# Reading a nanobody interface, one substitution at a time

How does a binder grip a surface where charged and oily side chains sit together? The site here, on a DUF4287 domain-containing protein from the Bacteroidota/Chlorobiota group, mixes lysines and acidic residues with leucine, alanine and phenylalanine, mostly on helices. Covering it means shielding the nonpolar groups while leaving the charges with either water or a partner.

Target sequence: MSFQAYLDNIKAKTGKTPEDFQKLAEAKGLLEKGALKPTTKAGDIVQWLKEDFELGHGHAMAIYAWFKGKRE

Starting nanobody: EVQLVESGGGLVQPGGSLRLSCAASGFTISRYDFAWFRQAPGKEREGVSGIEVSSGTTYYADSVKGRFTISSDNAKNTVYLQMNSLRPEDTAVYYCARRVNGPYGWGIELYVSYWGKGTLVTVSS

Predicted starting complex, target first:
């Protein structure tokens, strides 16, 4: 599944863009000024997205990759 | 799979009452927070009321304070909105919404994790 396909599926399920998840992650203290805090691990993002949005591991990792700068 | 199904909407005269129900399935409501939103024709969707199910804390938009009461029933896995003293300006589609955890704005759509399909309330003489 392509990166864009993961993002499309996430949008279809949650109604949210990666930018929306970035705002949410900043509100939760996982990101600061658009970047992952040094203390934020991939597992933290995955657990958060599973708990709040019932996203599977692959979809949650796509959002994590977006936070690390992936766009394609 | 998470679902929220609203019911109880309908046509009512000004001054009347309705009780909306939001039946949850695929999860138990006791650890989650909820809000009711509404969208009148041609307007942006707005928060109406919120509840933190675990604590029982409730929130209301100024326009509905004293007239609307949000509540929950863990045994029925359902969130309610009791609407009294209804006015024509309350006419809208009402949506149940599960919120993400945290001390965030109760009536802000960014913090909604799941939406119901909505139920229409029409207040008209």
């Amino acid at each position: 599944m392509s990166f864009q396909a993961y993002l499309d599926n996430i949008k279809a399920k949650t109604g949210k863009t990666p930018e929306d998840f970035q705002k949410l992650a900043e509100a939760k203290g996982l990101l600061e000024k658009g970047a992952l805090k040094p203390t934020t691990k991939a597992g933290d993002i995955v657990q958060w997205l599973k708990e709040d949005f019932e996203l599977g591991h692959g979809h949650a990792m796509a959002i994590y990759a977006w936070f690390k700068g992936k766009r394609e | 799979e998470v679902q929220l199904v609203e019911s109880g909407g309908g046509l009512v005269q000004p001054g009347g009452s309705l009780r909306l129900s939001c039946a949850a399935s695929g999860f138990t409501i006791s650890r989650y927070d909820f809000a009711w939103f509404r969208q009148a024709p041609g307007k942006e969707r707005e928060g109406v009321s919120g509840i933190e199910v675990s604590s029982g804390t409730t929130y209301y938009a100024d326009s509905v304070k004293g007239r609307f009461t949000i509540s929950s029933d863990n045994a029925k896995n359902t969130v309610y909105l009791q609407m009294n003293s209804l006015r024509p300006e309350d006419t809208a589609v009402y949506y149940c919404a599960r919120r993400v955890n945290g001390p965030y704005g109760w009536g802000i759509e960014l913090y909604v994790s799941y939406w119901g399909k909505g139920t229409l309330v029409t207040v008209s003489s």

Residues are numbered sequentially along each chain, without an antibody numbering scheme. Every structure and binding outcome here is computed, not measured. Each round alters the running best, initially the starting nanobody, and is compared with it.

## Round 1: Y32L

Q: I'm worried Y32L might wreck predicted binding. Should I be?

A: Yes, binding is predicted to worsen. The binder's Y32, in CDR1, only grazes the target's E51 and E54, yet with leucine the model cannot place the nanobody reliably. Leucine offers these acids no polar partner, but such light contacts hardly explain the loss. Y32 stays.

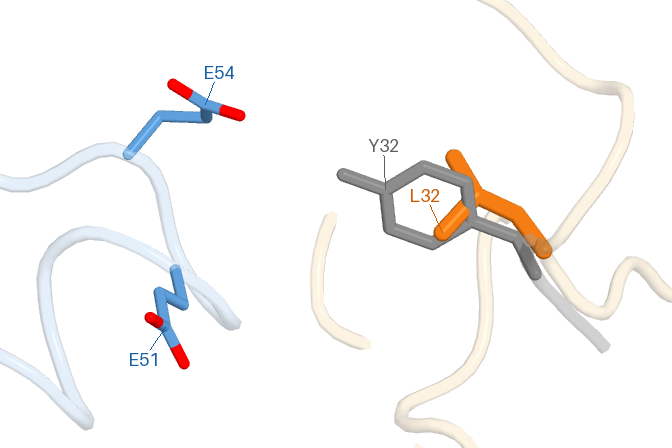
Y32L beside target E51 and E54, with the old side chain gray, the new one orange and target residues blue, as in all close-ups. In every panel, a dashed line is a polar contact in that particular model; the text follows the consensus of the predictions, so the two can differ.

## Round 2: L110T+V112I+S113A

Q: After L110T+V112I+S113A, does predicted binding go down?

A: Yes, it falls sharply, and no dependable pose remains. In the binder's CDR3, L110 lies against target D20, K23 and L24, the backbones of L110 and V112 hydrogen-bond to target K16, and S113 rests on target F53. Threonine may be too short and polar to replace leucine, but any of the three substitutions could contribute. None is kept.

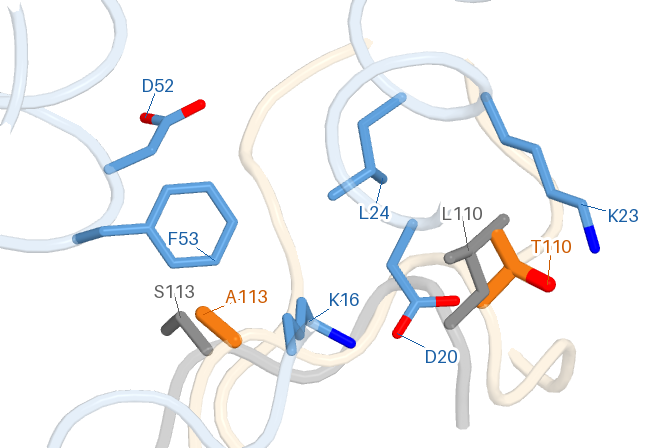
L110T and S113A with target K16, D20, K23, L24 and F53.

## Round 3: Y32N+Y111F

Q: Is modelled binding diminished in the Y32N+Y111F variant?

A: Yes, it is diminished, and the pose becomes uncertain. Asparagine shortens the binder side chain near target E51 and E54. Phenylalanine removes the hydroxyl from CDR3's Y111 but preserves the ring that sits on target L24. This round cannot separate their effects, and both are dropped.

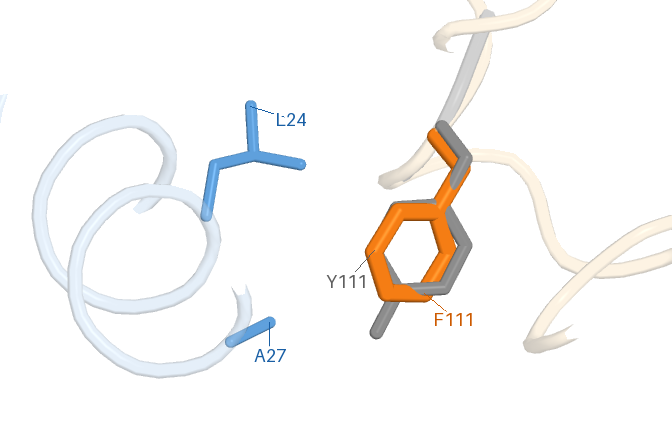
Y111F near target L24 and A27.

## Round 4: L110Y

Q: Should I worry about L110Y?

A: Yes, binding is predicted to be much weaker. The binder's leucine nestles against target L24 and the side chains of D20 and K23, whereas the tyrosine variant has no trustworthy placement. A long, flat ring probably fits poorly where the compact branched chain sits. L110 stays.

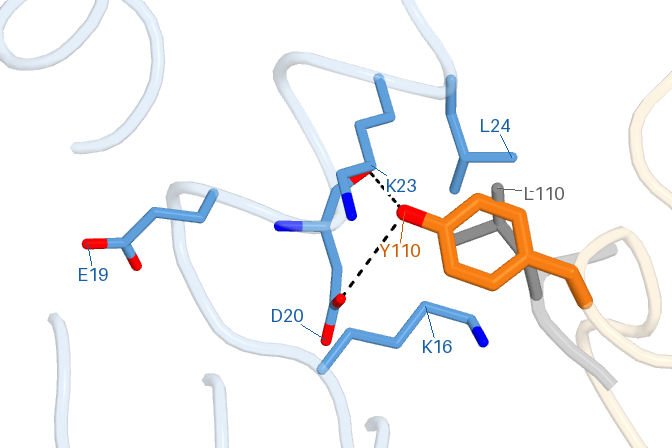
L110Y among target K16, D20, K23 and L24.

## Round 5: Y32E

Q: Does Y32E send predicted binding down?

A: Yes, a long way, and the model settles on no pose. The binder's Y32 lies at the edge of target E51 and E54, so glutamate would add a negative charge beside two others. Repulsion is the likely reason, and the substitution is discarded.

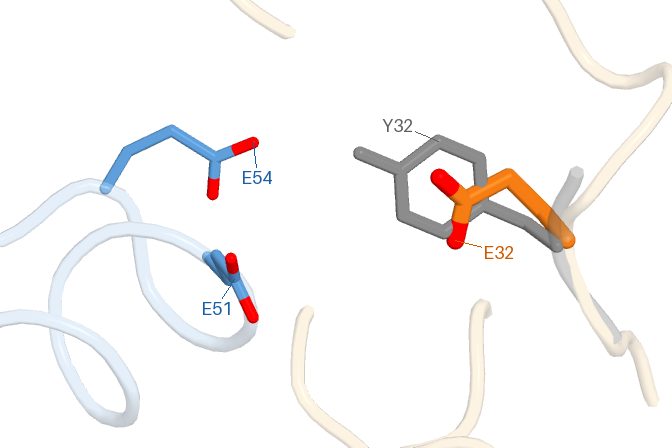
Y32E, laid onto the earlier design's pose, near target E51 and E54.

## Round 6: Y104H+L110F+Y111D

Q: Is expected binding diminished with Y104H+L110F+Y111D?

A: Yes, greatly, with no reliable complex. The binder's Y104, in CDR3, touches target A27 and hydrogen-bonds to its backbone, a reach histidine may lack. Phenylalanine puts another ring at 110, and aspartate replaces Y111's contact surface with a charge beside oily target L24. Each is a plausible liability, and none carries forward.

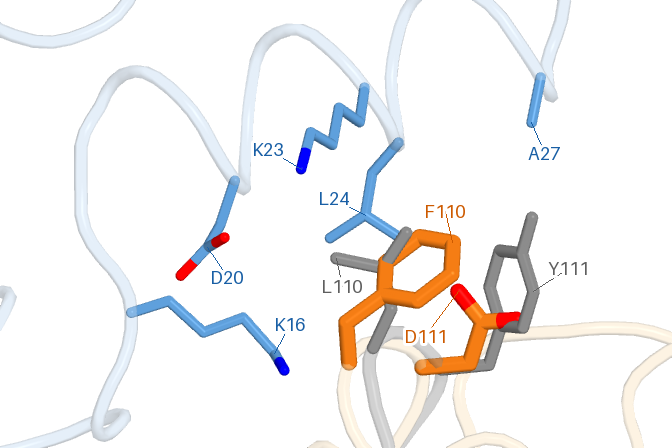
L110F and Y111D, laid onto the earlier design's pose, with target D20, K23, L24 and A27.

## Round 7: R98H+L110V+Y114H

Q: Might R98H+L110V+Y114H wreck the interaction?

A: Yes, binding is predicted to worsen severely, leaving the pose undefined. In CDR3, the binder's R98 forms a salt bridge with target E54 and hydrogen-bonds to the backbone of D52. Its Y114 bonds to target E54 and the backbone of F53. Histidine, shorter and mostly neutral, probably reproduces neither role, while valine trims position 110. Blame cannot be divided, and the running best stands.

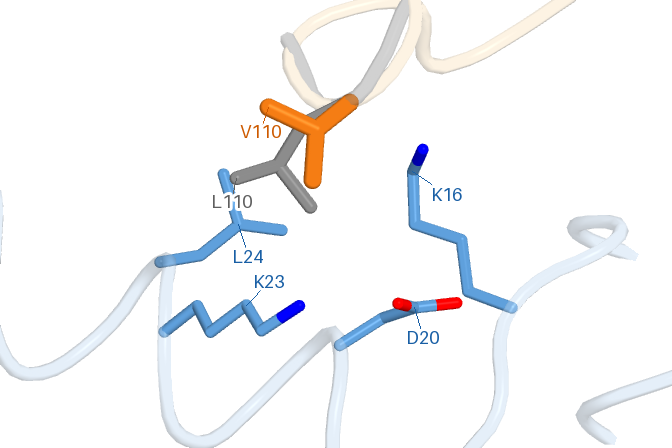
L110V, laid onto the earlier design's pose, with target K16, D20, K23 and L24.

## Round 8: Y32R+Y114L

Q: With Y32R+Y114L, is predicted binding going down?

A: No, it goes up, by a wide margin. The binder's R32 only brushes target E51, and L114 gives up tyrosine's hydrogen bonds to target F53 and E54 without finding a lasting contact. The contacts therefore do not explain the gain. Attraction between arginine and the acidic patch would fit the opposite result with glutamate, though neither substitution is tested alone here. Both enter the running best.

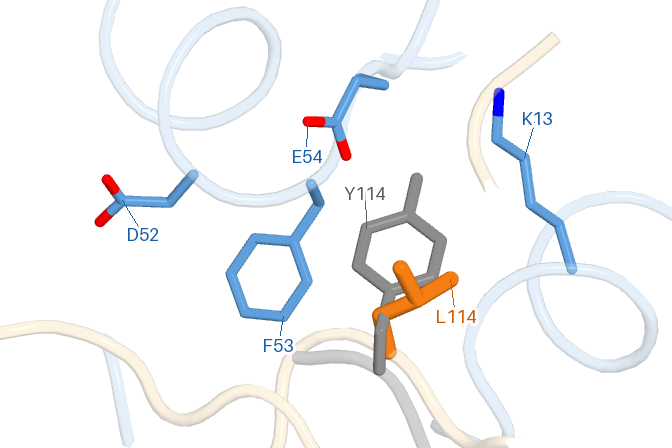
Y114L near target K13, D52, F53 and E54.

## Round 9: Y104G+Y111K

Q: Is modelled binding diminished in the Y104G+Y111K variant?

A: Yes, heavily. In the running best, the binder's Y104 now only skims target A27 and K28, and glycine loses even that. Where Y111 presses on target L24, lysine scarcely reaches it. Lost nonpolar cover and a more flexible loop could both matter. The two tyrosines stay.

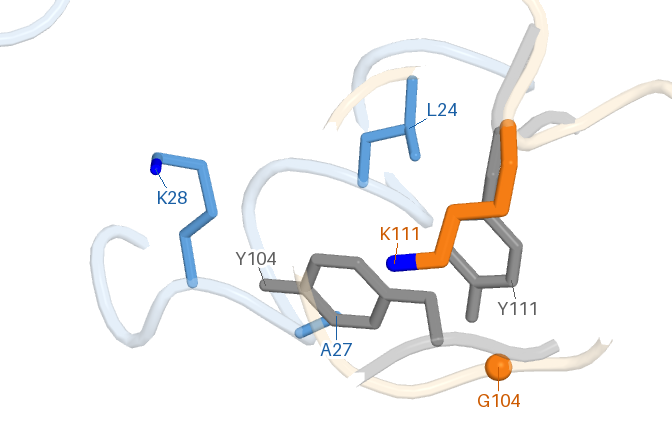
Y111K and Y104G with target L24, A27 and K28.

## Round 10: L110R

Q: I'm uneasy about L110R. Should I be?

A: Yes, predicted binding suffers a large loss, and no convincing pose emerges. Arginine might seem a partner for target D20, but the binder's L110 also lies against target K23 and L24 and bonds through its backbone to K16. A long cation probably suits neither the lysines nor the oily contact. Leucine is retained.

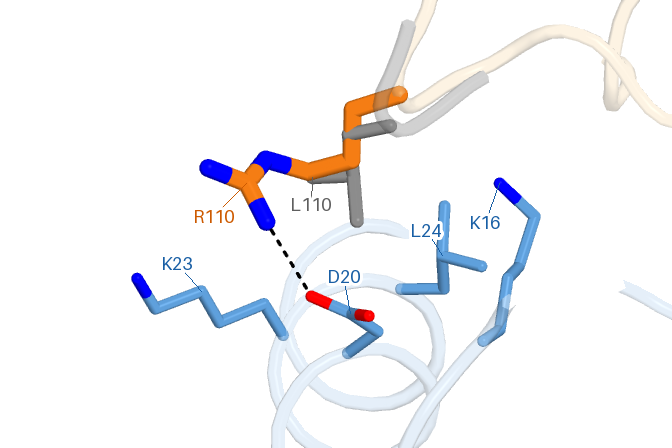
L110R among target K16, D20, K23 and L24.

## Round 11: R98N+Y111L

Q: After R98N+Y111L, does expected binding drop?

A: Yes, steeply, and the nanobody's position becomes uncertain. Asparagine cannot form the salt bridge that binder R98 makes with target E54, and may fall short of the D52 backbone. Leucine keeps position 111 nonpolar but offers target L24 a different shape. Either could be costly, and neither is adopted.

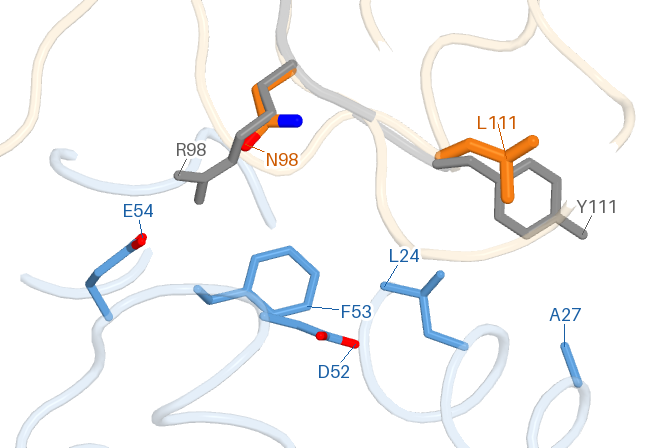
Y111L and R98N, laid onto the earlier design's pose, with target L24, D52, F53 and E54.

## Round 12: R98N+Y104F+Y111L

Q: Does R98N+Y104F+Y111L diminish predicted binding?

A: Yes, strongly, again without a dependable pose. This repeats the previous pair and removes the hydroxyl from binder Y104, which lightly touches target A27 and K28. Since the pair already fares badly, we learn only that Y104F does not rescue it. The running best is unchanged.

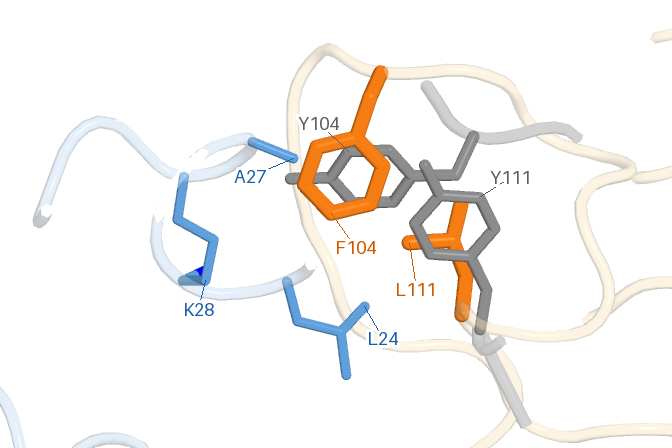
Y104F and Y111L near target L24, A27 and K28.

## Round 13: L110V

Q: Is L110V anything to worry about?

A: Yes, binding is predicted to weaken greatly. The binder's valine keeps the backbone hydrogen bond to target K16 and still touches D20, but no longer reaches K23 or L24. Being nonpolar is apparently insufficient: leucine's extra carbon seems needed to span this stretch of helix. L110 remains.

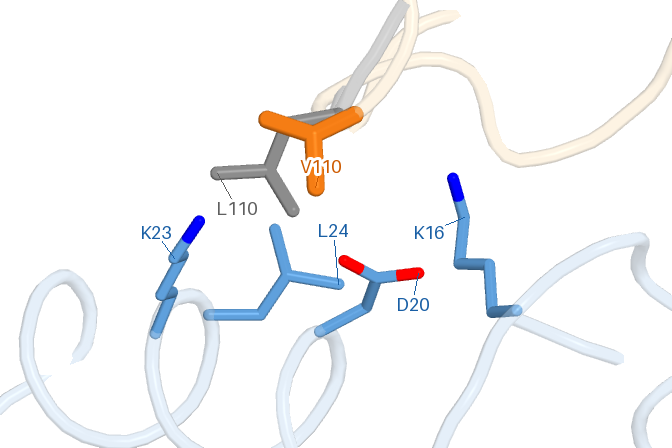
L110V with target K16, D20, K23 and L24.

## Round 14: Y104N+V112R

Q: Does predicted binding go down with Y104N+V112R?

A: Yes, far down, and the model cannot place the binder with confidence. Asparagine removes the ring that grazes target A27 and K28. Binder V112 bonds to target K16 through its backbone, which arginine could do in principle, but added bulk and positive charge may disturb that arrangement. The cause is unresolved, and both are left behind.

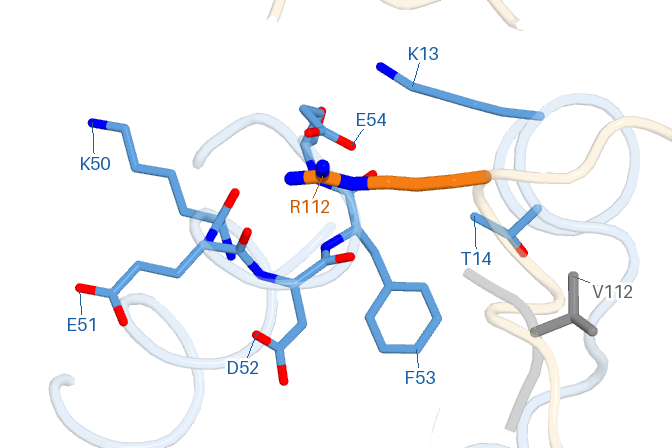
V112R, laid onto the earlier design's pose, with target K13, T14 and E51 to E54.

## Round 15: D33H+G102L+S113A

Q: Is modelled binding diminished in the D33H+G102L+S113A variant?

A: No, it is enhanced. In the binder's CDR3, G102 has no lasting target contact, whereas L102 lies against target A27 and K28. A113 rests on target F53 as serine does, and CDR1 position 33 stays out of steady contact either way. Hydrogen bonds also appear from binder R32 to the target's E51 backbone, from the binder's N101 backbone to target K28, and from binder Y104 to the target's A27 backbone.

The added nonpolar cover and the removal of a negative charge may both help, but no substitution can claim sole credit. All three join the running best.

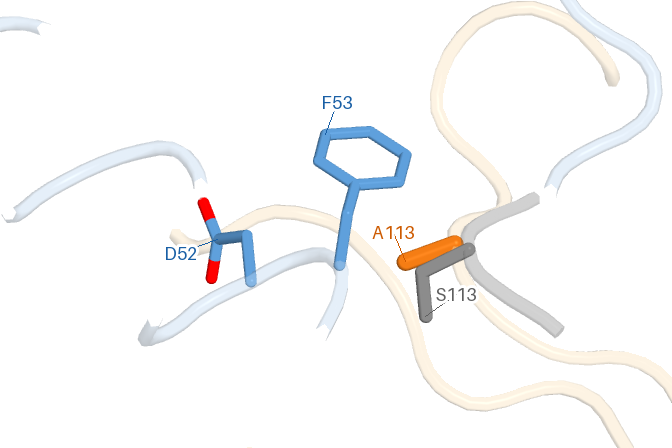
S113A beside target D52 and F53.

## Round 16: V100A+L110W+Y111L

Q: Could V100A+L110W+Y111L spoil the interaction?

A: Yes, binding is predicted to be far poorer, with no reliable pose. The binder's V100, in CDR3, sits against target L24, D52 and F53, so alanine could leave a gap. Tryptophan may crowd position 110, and leucine removes the Y111 ring that now covers target L24 and A27. These effects are entangled, and all three are set aside.

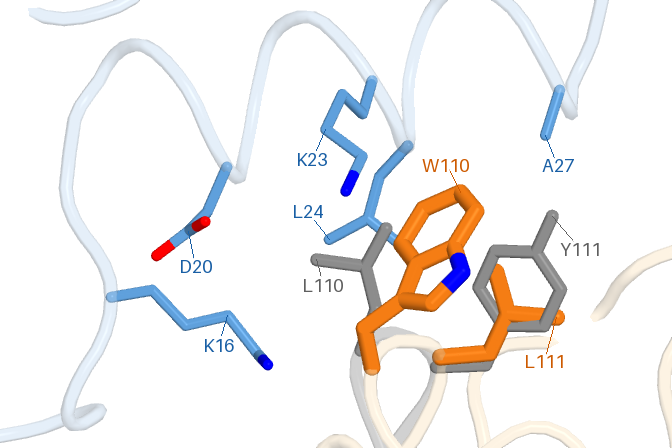
L110W and Y111L with target D20, K23, L24 and A27.

## Round 17: Y111F

Q: After Y111F, does predicted binding go down?

A: No, it stays about level. The binder's phenylalanine covers target L24 and A27 just as tyrosine does, suggesting the hydroxyl is dispensable. That points toward Y32N as the trouble in round 3, although the background differs. With no clear gain, Y111 stays.

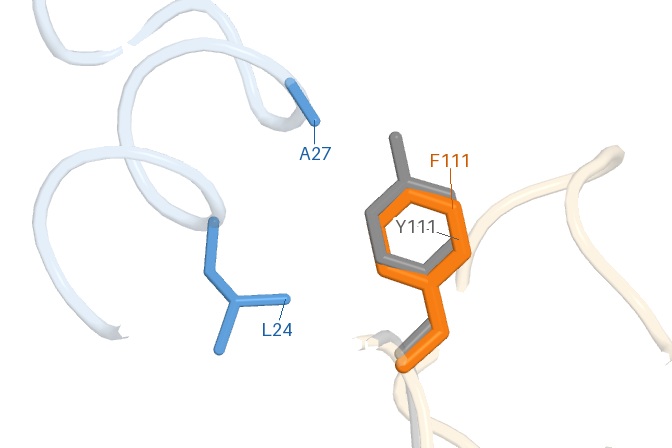
Y111F beside target L24 and A27.

## Round 18: L114Y

Q: Is expected binding diminished by L114Y?

A: No, it is enhanced. The binder's L114 has no steady partner, while the restored tyrosine lies against target F53 and E54 and hydrogen-bonds to E54 and the F53 backbone. The binder's N101 also gains a backbone hydrogen bond to target D52. This suggests that round 8's gain comes from Y32R, despite Y114L. Tyrosine is kept.

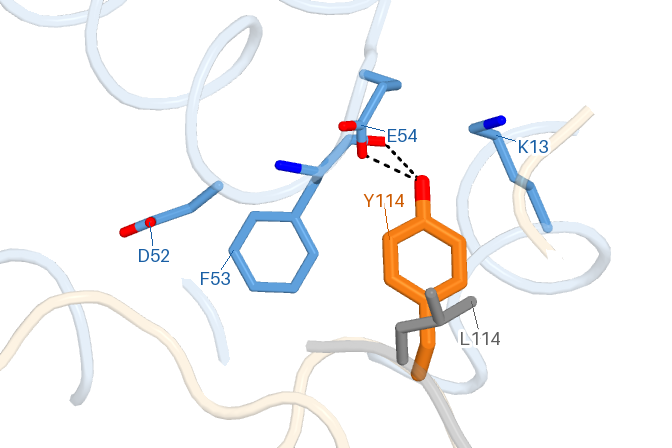
L114Y near target K13, D52, F53 and E54.

## What this target wants

The best design overall is that of round 18, carrying Y32R+D33H+G102L+S113A. It is predicted to bind far better than the starting nanobody, with a confidently modelled interface.

Final nanobody: EVQLVESGGGLVQPGGSLRLSCAASGFTISRRHFAWFRQAPGKEREGVSGIEVSSGTTYYADSVKGRFTISSDNAKNTVYLQMNSLRPEDTAVYYCARRVNLPYGWGIELYVAYWGKGTLVTVSS

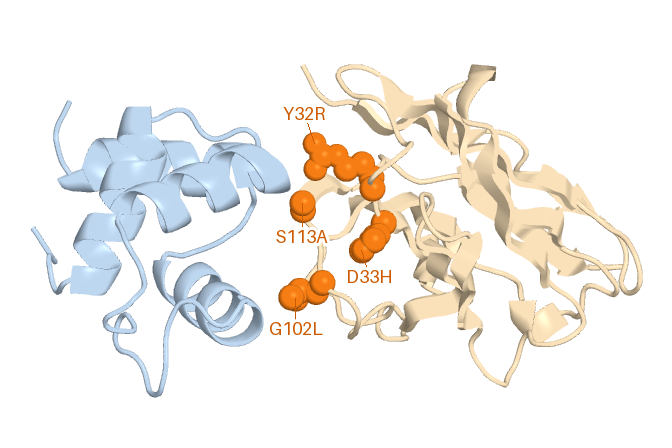
The whole final complex, with the target pale blue, the binder pale orange and side chains that differ from the start as orange spheres.

At the target's acidic patch, the predictions favor positive charge and long hydrogen-bond donors. Binder R32 and R98 both form salt bridges with target E54 and bond to the backbones of E51 and D52, respectively. Binder Y114 adds a ring and hydrogen bonds at target F53 and E54, and framework V2 also touches E54.

Along the target's D20 to K28 helix, they favor closely fitted nonpolar side chains. Leucine beats every replacement tried alone at binder position 110, and either tyrosine or phenylalanine serves at 111. Binder V100 spans target L24 and F53, L102 covers A27 and K28, and A113 rests on F53, while Y104 bonds to the A27 backbone. These last four positions are changed only in combinations, so their individual needs are less certain. Binder backbone bonds from 110 and 112 to target K16, and from 101 to K28 and D52, complete the interface.

The predictions argue against glutamate or leucine at binder position 32, and against shortening, enlarging or charging position 110. More tentatively, they disfavor giving up the arginine at 98 or the ring at 111.